Interviewer: What is the target?

Designer: A DUF4423 domain-containing protein from unclassified Bdellovibrionales, possibly just one domain of it. The site is mostly helical, with hydrophobic patches among many charged side chains.

Interviewer: The target sequence is: MRDGILVIERMVLESLFKKEKNLMEMERDTGLDAGILKNILSNFMMDNLIKYQRGIYSLNKNEIMGKLKKINDKKQIKEEVSELFTSMINEYFKKIEPDKKNVDLKVRKIWLTPSEEKIFNTYLINLDTFMKNIEQDRKIHPKNEKLKEKKVFIWGATDYSTIANGCLQAI

The starting nanobody, numbered sequentially along its chain, is: QVQLVETGGGLVQPGGSLRLSCTASGFSSLVFYLTWYRQAPGKQRELVAVISVSDDATNYTDSVRGRFTISRDNTKNMVYLQMNSLKPEDTAVYYCNVSPDESWGQGTQVTVSS

The two are predicted to dock like this:
Amino acid sequence: MRDGILVIERMVLESLFKKEKNLMEMERDTGLDAGILKNILSNFMMDNLIKYQRGIYSLNKNEIMGKLKKINDKKQIKEEVSELFTSMINEYFKKIEPDKKNVDLKVRKIWLTPSEEKIFNTYLINLDTFMKNIEQDRKIHPKNEKLKEKKVFIWGATDYSTIANGCLQAI
Amino acid sequence: QVQLVETGGGLVQPGGSLRLSCTASGFSSLVFYLTWYRQAPGKQRELVAVISVSDDATNYTDSVRGRFTISRDNTKNMVYLQMNSLKPEDTAVYYCNVSPDESWGQGTQVTVSS
């Protein structure tokens, strides 16, 4: 069995964690094409991670619990986040139809005073708190419709010299 | 940097209930799942319950399915394990964790005996 999973494979696992479902329900929940889903589901069946019975895909619950350690360790987290960043970068540089939504990607290099740094960190905390509050409110008032696309936000900030030194060491 | 503290353990009779809590201070880790593990004397630590941070989907080991419920309050950085219909074989030290290759807290003792 494979040690880790890809981002697209995690999407499928997340969908089945919520509830067993047929292929059409999974297309609706993930937004993935049926051909892609069938390939991923076939691989999961070969790995004994899921079952298929009368049109319904479900987790093989004991096998999944045994795999959670590997798919939640630091190596998996690092690889998966790197995959997400790479995908966002590639998406940003694709030829863009003028009226389609696209990745917005910004790089800012800025000198901050100590007081400006405090204010900046407060904005970052407030952004994180806002998203936590949305998640908590969703538990109390479960969503009944899919009017909005699932969004991915990735952000971080640190000293430029720290990042630059990291790039040199990688070369 | 993340400090995890487990509370809520105790001595209960078979068929009883307990609610375990886990608080995190200094939480700054990137995580996909929050978990409860348990370790009985002389046994390996085993995964009991998991909750996904992206959508709160849950899963459980077979021996506790239908009896235990994992949940969380993201605004308080709290994870819970509601344990119902407790059995003597549930006797263990219970630990919460954010990544299995990280350090472990002290845990909280659950003892089920008549």

How should we read the results?

Designer: Every structure and binding effect here is computed, not measured. Each variant is compared with the working design, the best so far.

Interviewer: What does p.Leu30Pro/p.Tyr33Asp/p.Asp55Thr do to the nanobody?

Designer: Predicted affinity falls sharply, and no reliable pose emerges. In CDR1, Leu30 originally rests on target Ile77 and Val81, while Tyr33 hydrogen-bonds to target Arg10 and lies against Leu68. CDR2's Asp55 hardly engages. Proline may distort the loop, and aspartate suits a leucine neighbour poorly.

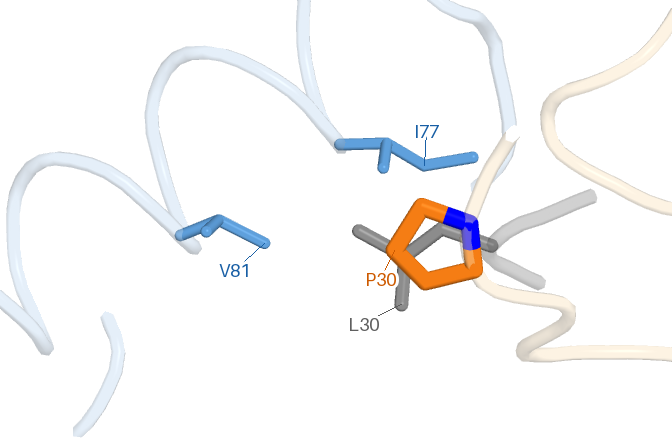
Mutation p.Leu30Pro, overlaid on the earlier pose near target Ile77 and Val81, with the old side chain gray, the new orange and target residues blue. In every panel, a dashed line is a polar contact in that particular model; the discussion ignores those that don't recur across predictions.

Interviewer: And p.Leu30Phe/p.Val50Tyr?

Designer: It scores far below the start, again without a dependable pose. CDR2's Val50 sits against target Met65 and Leu68. Both replacements are bulkier, so crowding is plausible.

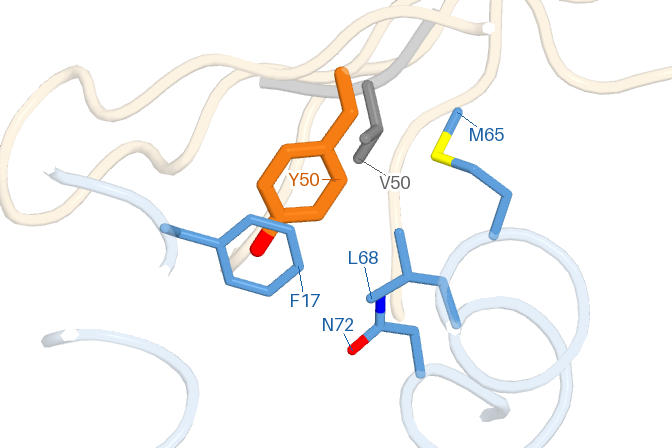
Mutation p.Val50Tyr with target Phe17, Met65, Leu68 and Asn72.

Interviewer: What about p.Asp55Glu/p.Pro100Ala/p.Glu102Asp?

Designer: Predicted affinity rises, making this the working design. Glu55, one carbon longer, forms salt bridges with target Lys18 and Lys150. In CDR3, position 100 moves from target Lys69 to Lys74, while Asp102 gives up the Lys74 salt bridge. Glutamate's reach may explain the gain, but it isn't isolated.

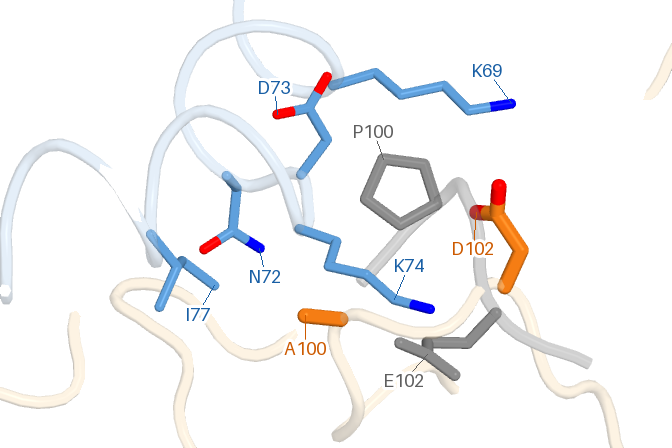
Mutations p.Pro100Ala/p.Glu102Asp near target Lys69 and Lys74, with the old binder overlaid on the new pose.

Interviewer: How does p.Leu30Asn/p.Phe32Asn/p.Asp101Asn fare?

Designer: It is far inferior by the score. Leu30 and Phe32 both cover target Ile77, and Phe32 also meets Arg10 and Glu80. The asparagines only graze these residues, probably being too small and polar for the patch. Position 101 contributes little contact either way.

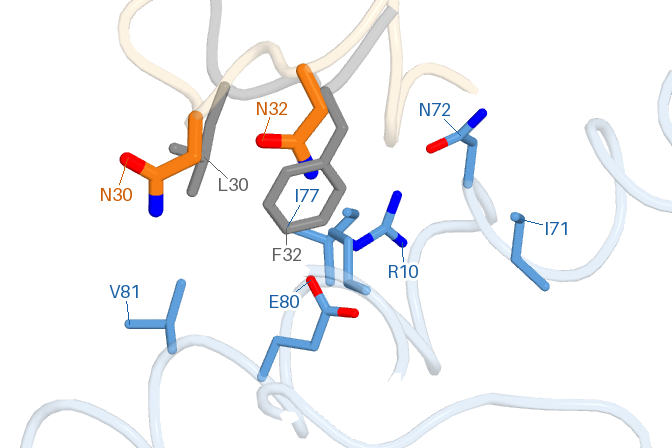
Mutations p.Leu30Asn/p.Phe32Asn with target Arg10, Ile77, Glu80 and Val81.

Interviewer: And p.Thr58Ile/p.Asn59Gly, in CDR2?

Designer: That is predicted to weaken binding. Asn59 lies against target Phe17, Lys61 and Met65 and hydrogen-bonds to Lys61's backbone. Glycine loses nearly all of this, the likely cost, since position 58 only brushes Phe17 before and after.

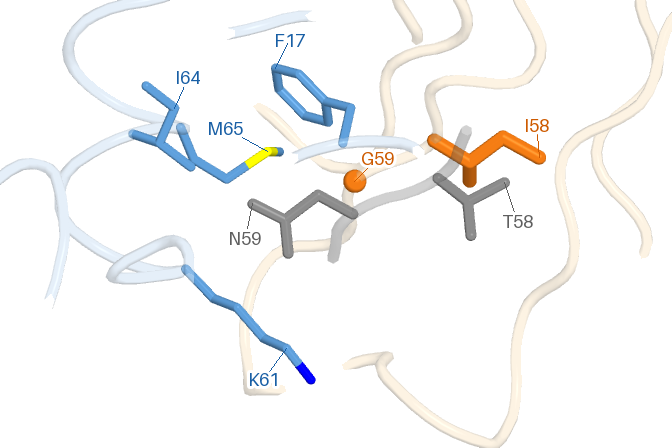
Mutations p.Thr58Ile/p.Asn59Gly with target Phe17, Lys61 and Met65.

Interviewer: What happens with p.Ser28Tyr/p.Leu30Phe/p.Glu55Asp?

Designer: Predicted affinity falls steeply. The shorter Asp55 loses both lysine salt bridges, and Phe30 keeps target Ile77 but not Val81. Position 28 remains without a stable contact. Either loss could matter.

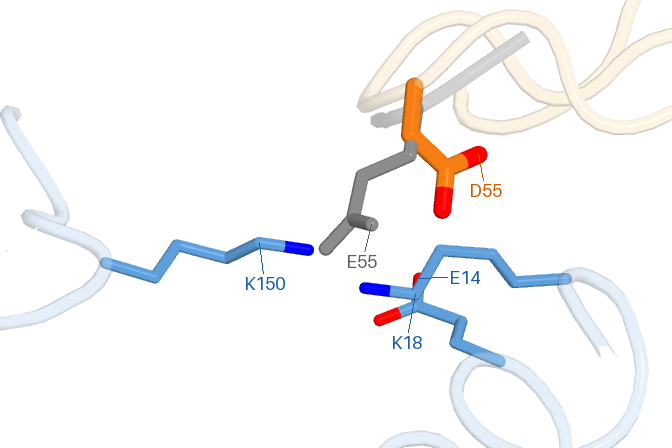
Mutation p.Glu55Asp with target Glu14, Lys18 and Lys150.

Interviewer: And p.Leu30Tyr/p.Ala57Pro?

Designer: It scores below the working design. Tyr30 adds target Leu84 to its partners, and CDR2's Pro57 keeps alanine's contacts with target Phe17 and Lys18. However, the binder's Phe32 and Tyr33 lose hydrogen bonds to target Asn72 and Arg10, respectively, suggesting that CDR1 seats less well.

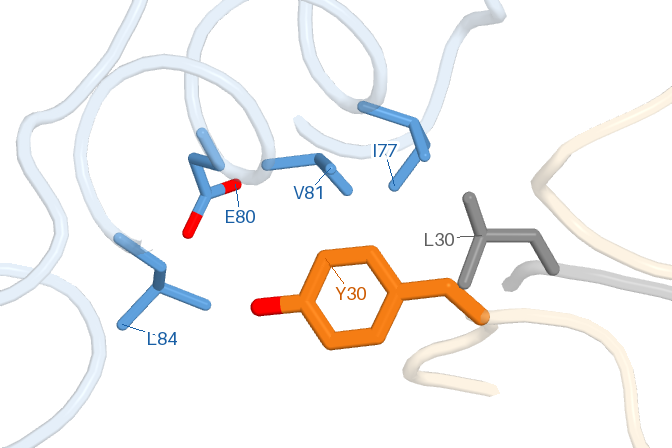
Mutation p.Leu30Tyr with target Ile77, Val81 and Leu84.

Interviewer: What about p.Ala57Thr alone?

Designer: It is predicted to weaken binding greatly. Threonine still meets target Phe17 and Lys18, but the same CDR1 hydrogen bonds disappear. Its hydroxyl or branching near the backbone may fit poorly, though the local contacts don't explain so large a drop.

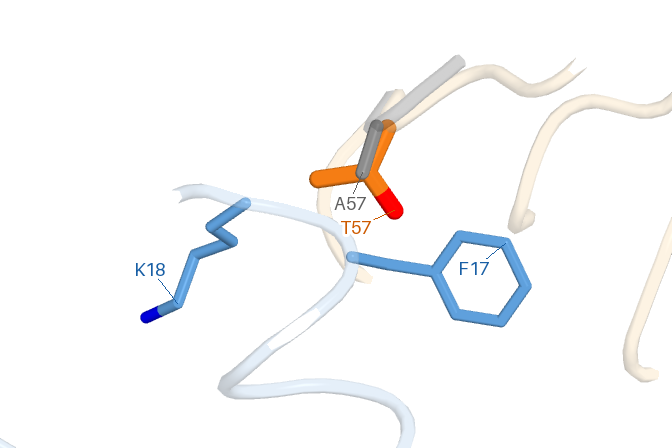
Mutation p.Ala57Thr with target Phe17 and Lys18.

Interviewer: And p.Ala57Leu?

Designer: This one is superior by the score and becomes the working design. Leucine keeps target Phe17 and Lys18 and reaches Glu14. Its longer nonpolar side chain probably covers the aromatic ring and lysine's hydrocarbon stem better. Framework Asp62 also gains contact with target Asn62, although Leu47 and Val50 leave target Leu68.

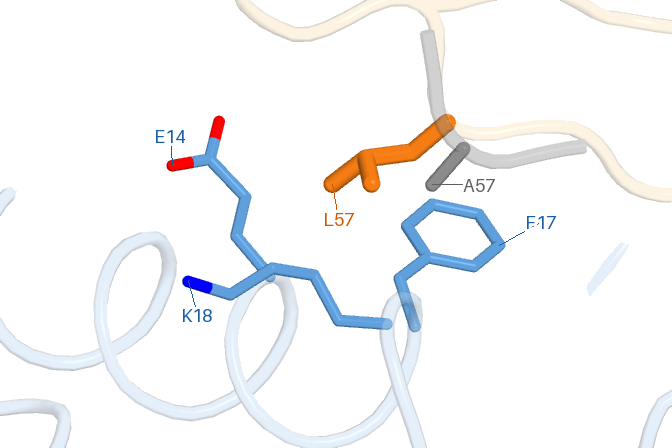
Mutation p.Ala57Leu with target Glu14, Phe17 and Lys18.

Interviewer: How does p.Phe32Tyr/p.Asp101Ser compare?

Designer: Predicted affinity falls a long way. Tyr32 keeps phenylalanine's packing partners but loses the backbone hydrogen bond to target Asn72, as does neighbouring Tyr33. Position 101 has no lasting contact in either form, so I suspect the added hydroxyl at 32.

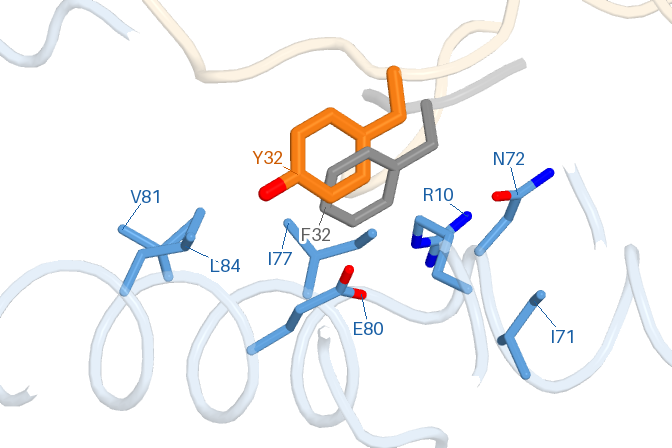
Mutation p.Phe32Tyr with target Arg10, Asn72, Ile77 and Glu80.

Interviewer: And p.Phe32Tyr/p.Tyr33Leu?

Designer: It scores well below the working design. Tyr32 loses target Glu80 and the Asn72 hydrogen bond. Leu33 still touches target Leu68 and Asn72, but drops tyrosine's hydrogen bonds and its contacts with Phe17 and Ile71. This pair can't separate the two effects.

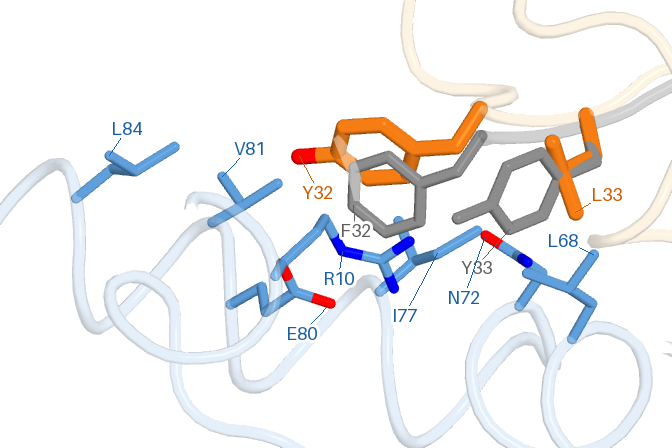
Mutations p.Phe32Tyr/p.Tyr33Leu with target Arg10, Leu68, Asn72 and Glu80.

Interviewer: What does p.Leu30Gln/p.Tyr33Trp/p.Leu57Tyr do?

Designer: It is inferior by the score, and the pose shifts. Gln30 leaves target Ile77, Trp33 loses the Arg10 hydrogen bond while reaching Ile64, and Tyr57 moves from target Lys18 toward Lys61. The larger rings may push the binder out of position.

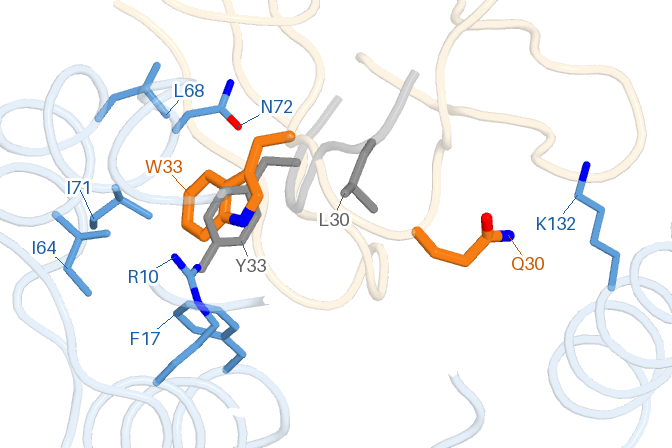
Mutations p.Leu30Gln/p.Tyr33Trp with target Arg10, Phe17, Ile64 and Leu68.

Interviewer: And p.Tyr33Leu/p.Ser54Asp?

Designer: The pair is predicted to strengthen binding and is carried forward. In CDR2, Ser54 only skims target Lys150, whereas Asp54 forms a salt bridge with it, despite like charges nearby at target Glu14 and Glu135. Leu33 gives up the Arg10 hydrogen bond but keeps target Leu68 and its backbone hydrogen bond to Asn72, while Phe32 gains target Val81. Neither mutation is isolated, but leucine is evidently tolerated beside Phe32.

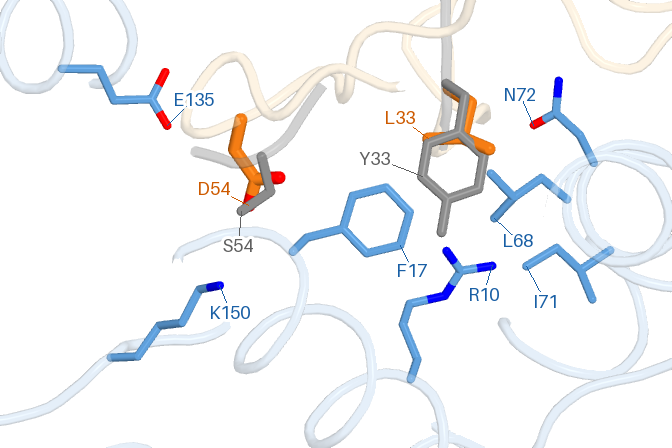
Mutations p.Tyr33Leu/p.Ser54Asp with target Arg10, Leu68, Asn72, Glu135 and Lys150.

Interviewer: What about p.Val31Thr/p.Ser52Leu?

Designer: Predicted affinity falls heavily. Thr31 loses valine's faint contacts with target Asn72 and Ile77. Leu52 reaches target Phe17, which serine did not, but Leu30 and Phe32 both lose target Val81. The new contact may come at the expense of CDR1's fit.

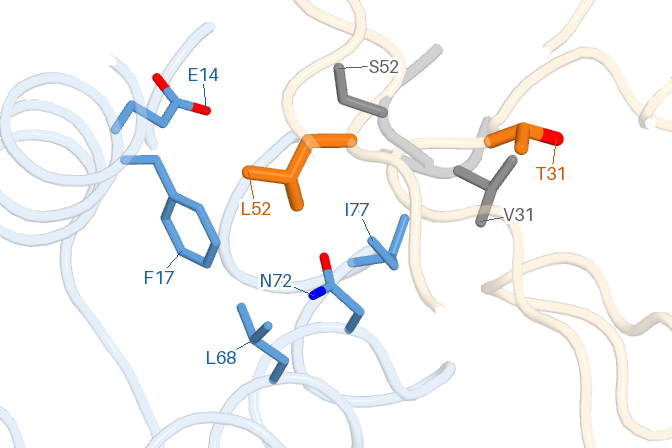
Mutations p.Val31Thr/p.Ser52Leu with target Phe17, Asn72 and Ile77.

Interviewer: And p.Leu30Ile/p.Val31Thr/p.Phe32Tyr?

Designer: It scores below the working design. Ile30 keeps leucine's partners, but Thr31 again disengages, Tyr32 loses target Val81, and Leu33 loses its hydrogen bond to target Asn72. Every variant with Tyr32 fares worse, suggesting that the hydroxyl is unwelcome, though it never appears alone.

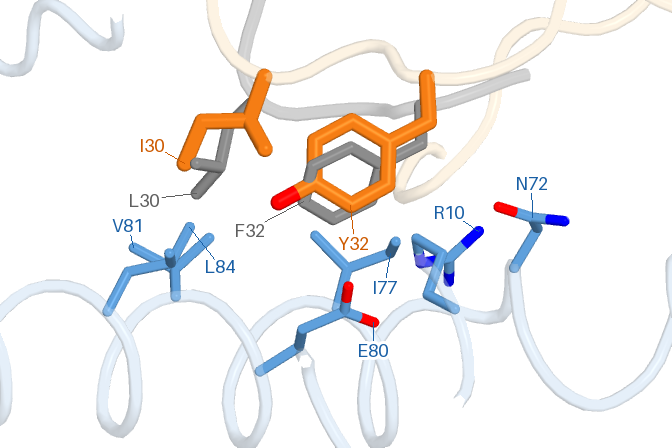
Mutations p.Leu30Ile/p.Phe32Tyr with target Asn72, Ile77 and Val81.

Interviewer: How about p.Leu33Asp/p.Asp54Ile/p.Leu57Val?

Designer: It is predicted to weaken binding severely, with no trustworthy pose. The mutations put charge where leucine met target Leu68, remove an acid paired with target Lys150, and shorten the side chain facing target Phe17. Any could contribute.

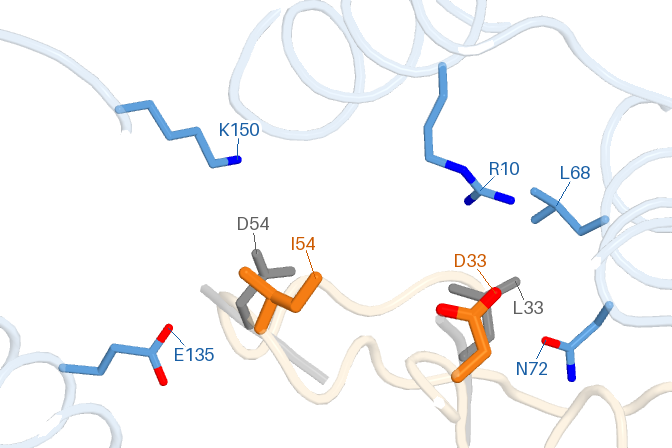
Mutations p.Leu33Asp/p.Asp54Ile, overlaid on the earlier pose, with target Leu68, Asn72 and Lys150.

Interviewer: Which design comes out best overall?

Designer: The one carrying p.Tyr33Leu/p.Ser54Asp/p.Asp55Glu/p.Ala57Leu/p.Pro100Ala/p.Glu102Asp. It scores far above the start, with a confidently predicted interface.

Its sequence is: QVQLVETGGGLVQPGGSLRLSCTASGFSSLVFLLTWYRQAPGKQRELVAVISVDEDLTNYTDSVRGRFTISRDNTKNMVYLQMNSLKPEDTAVYYCNVSADDSWGQGTQVTVSS

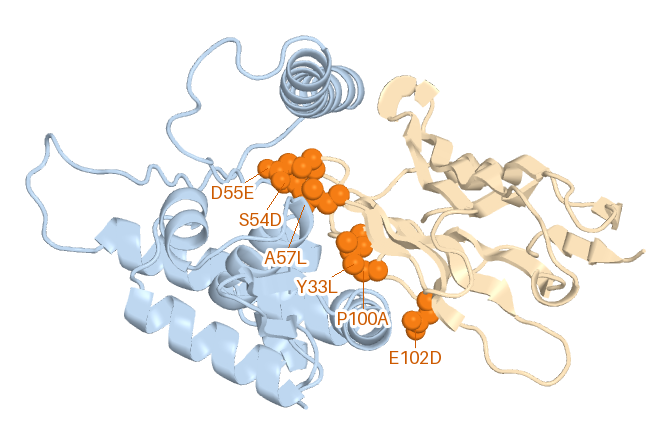
The final complex, with the target pale blue, the binder pale orange and side chains that differ from the start as orange spheres.

Interviewer: So what does this target want from a binder?

Designer: The predictions favor a nonpolar CDR1, with Leu30 and Phe32 over target Ile77 and Val81, and Leu33 against target Leu68, its backbone bonded to Asn72. In CDR2 they favor leucine at 57 against target Phe17 and Lys18, the one gain traced to a single mutation, and Asn59 bonded to target Lys61's backbone. Acids suit the nearby lysines: Asp54 and Glu55 pair with target Lys150, and Asp56 with Lys139. Framework residues add support around target Met65 and Lys69, while CDR3 contributes little direct contact.

The predictions disfavor threonine at 57. Less certainly, since these changes came in combinations, they argue against polar or aromatic residues at 30, tyrosine or asparagine at 32, aspartate at 33, extra bulk at 50 or 52, and glycine at 59. An added contact seems of little use if it unseats CDR1.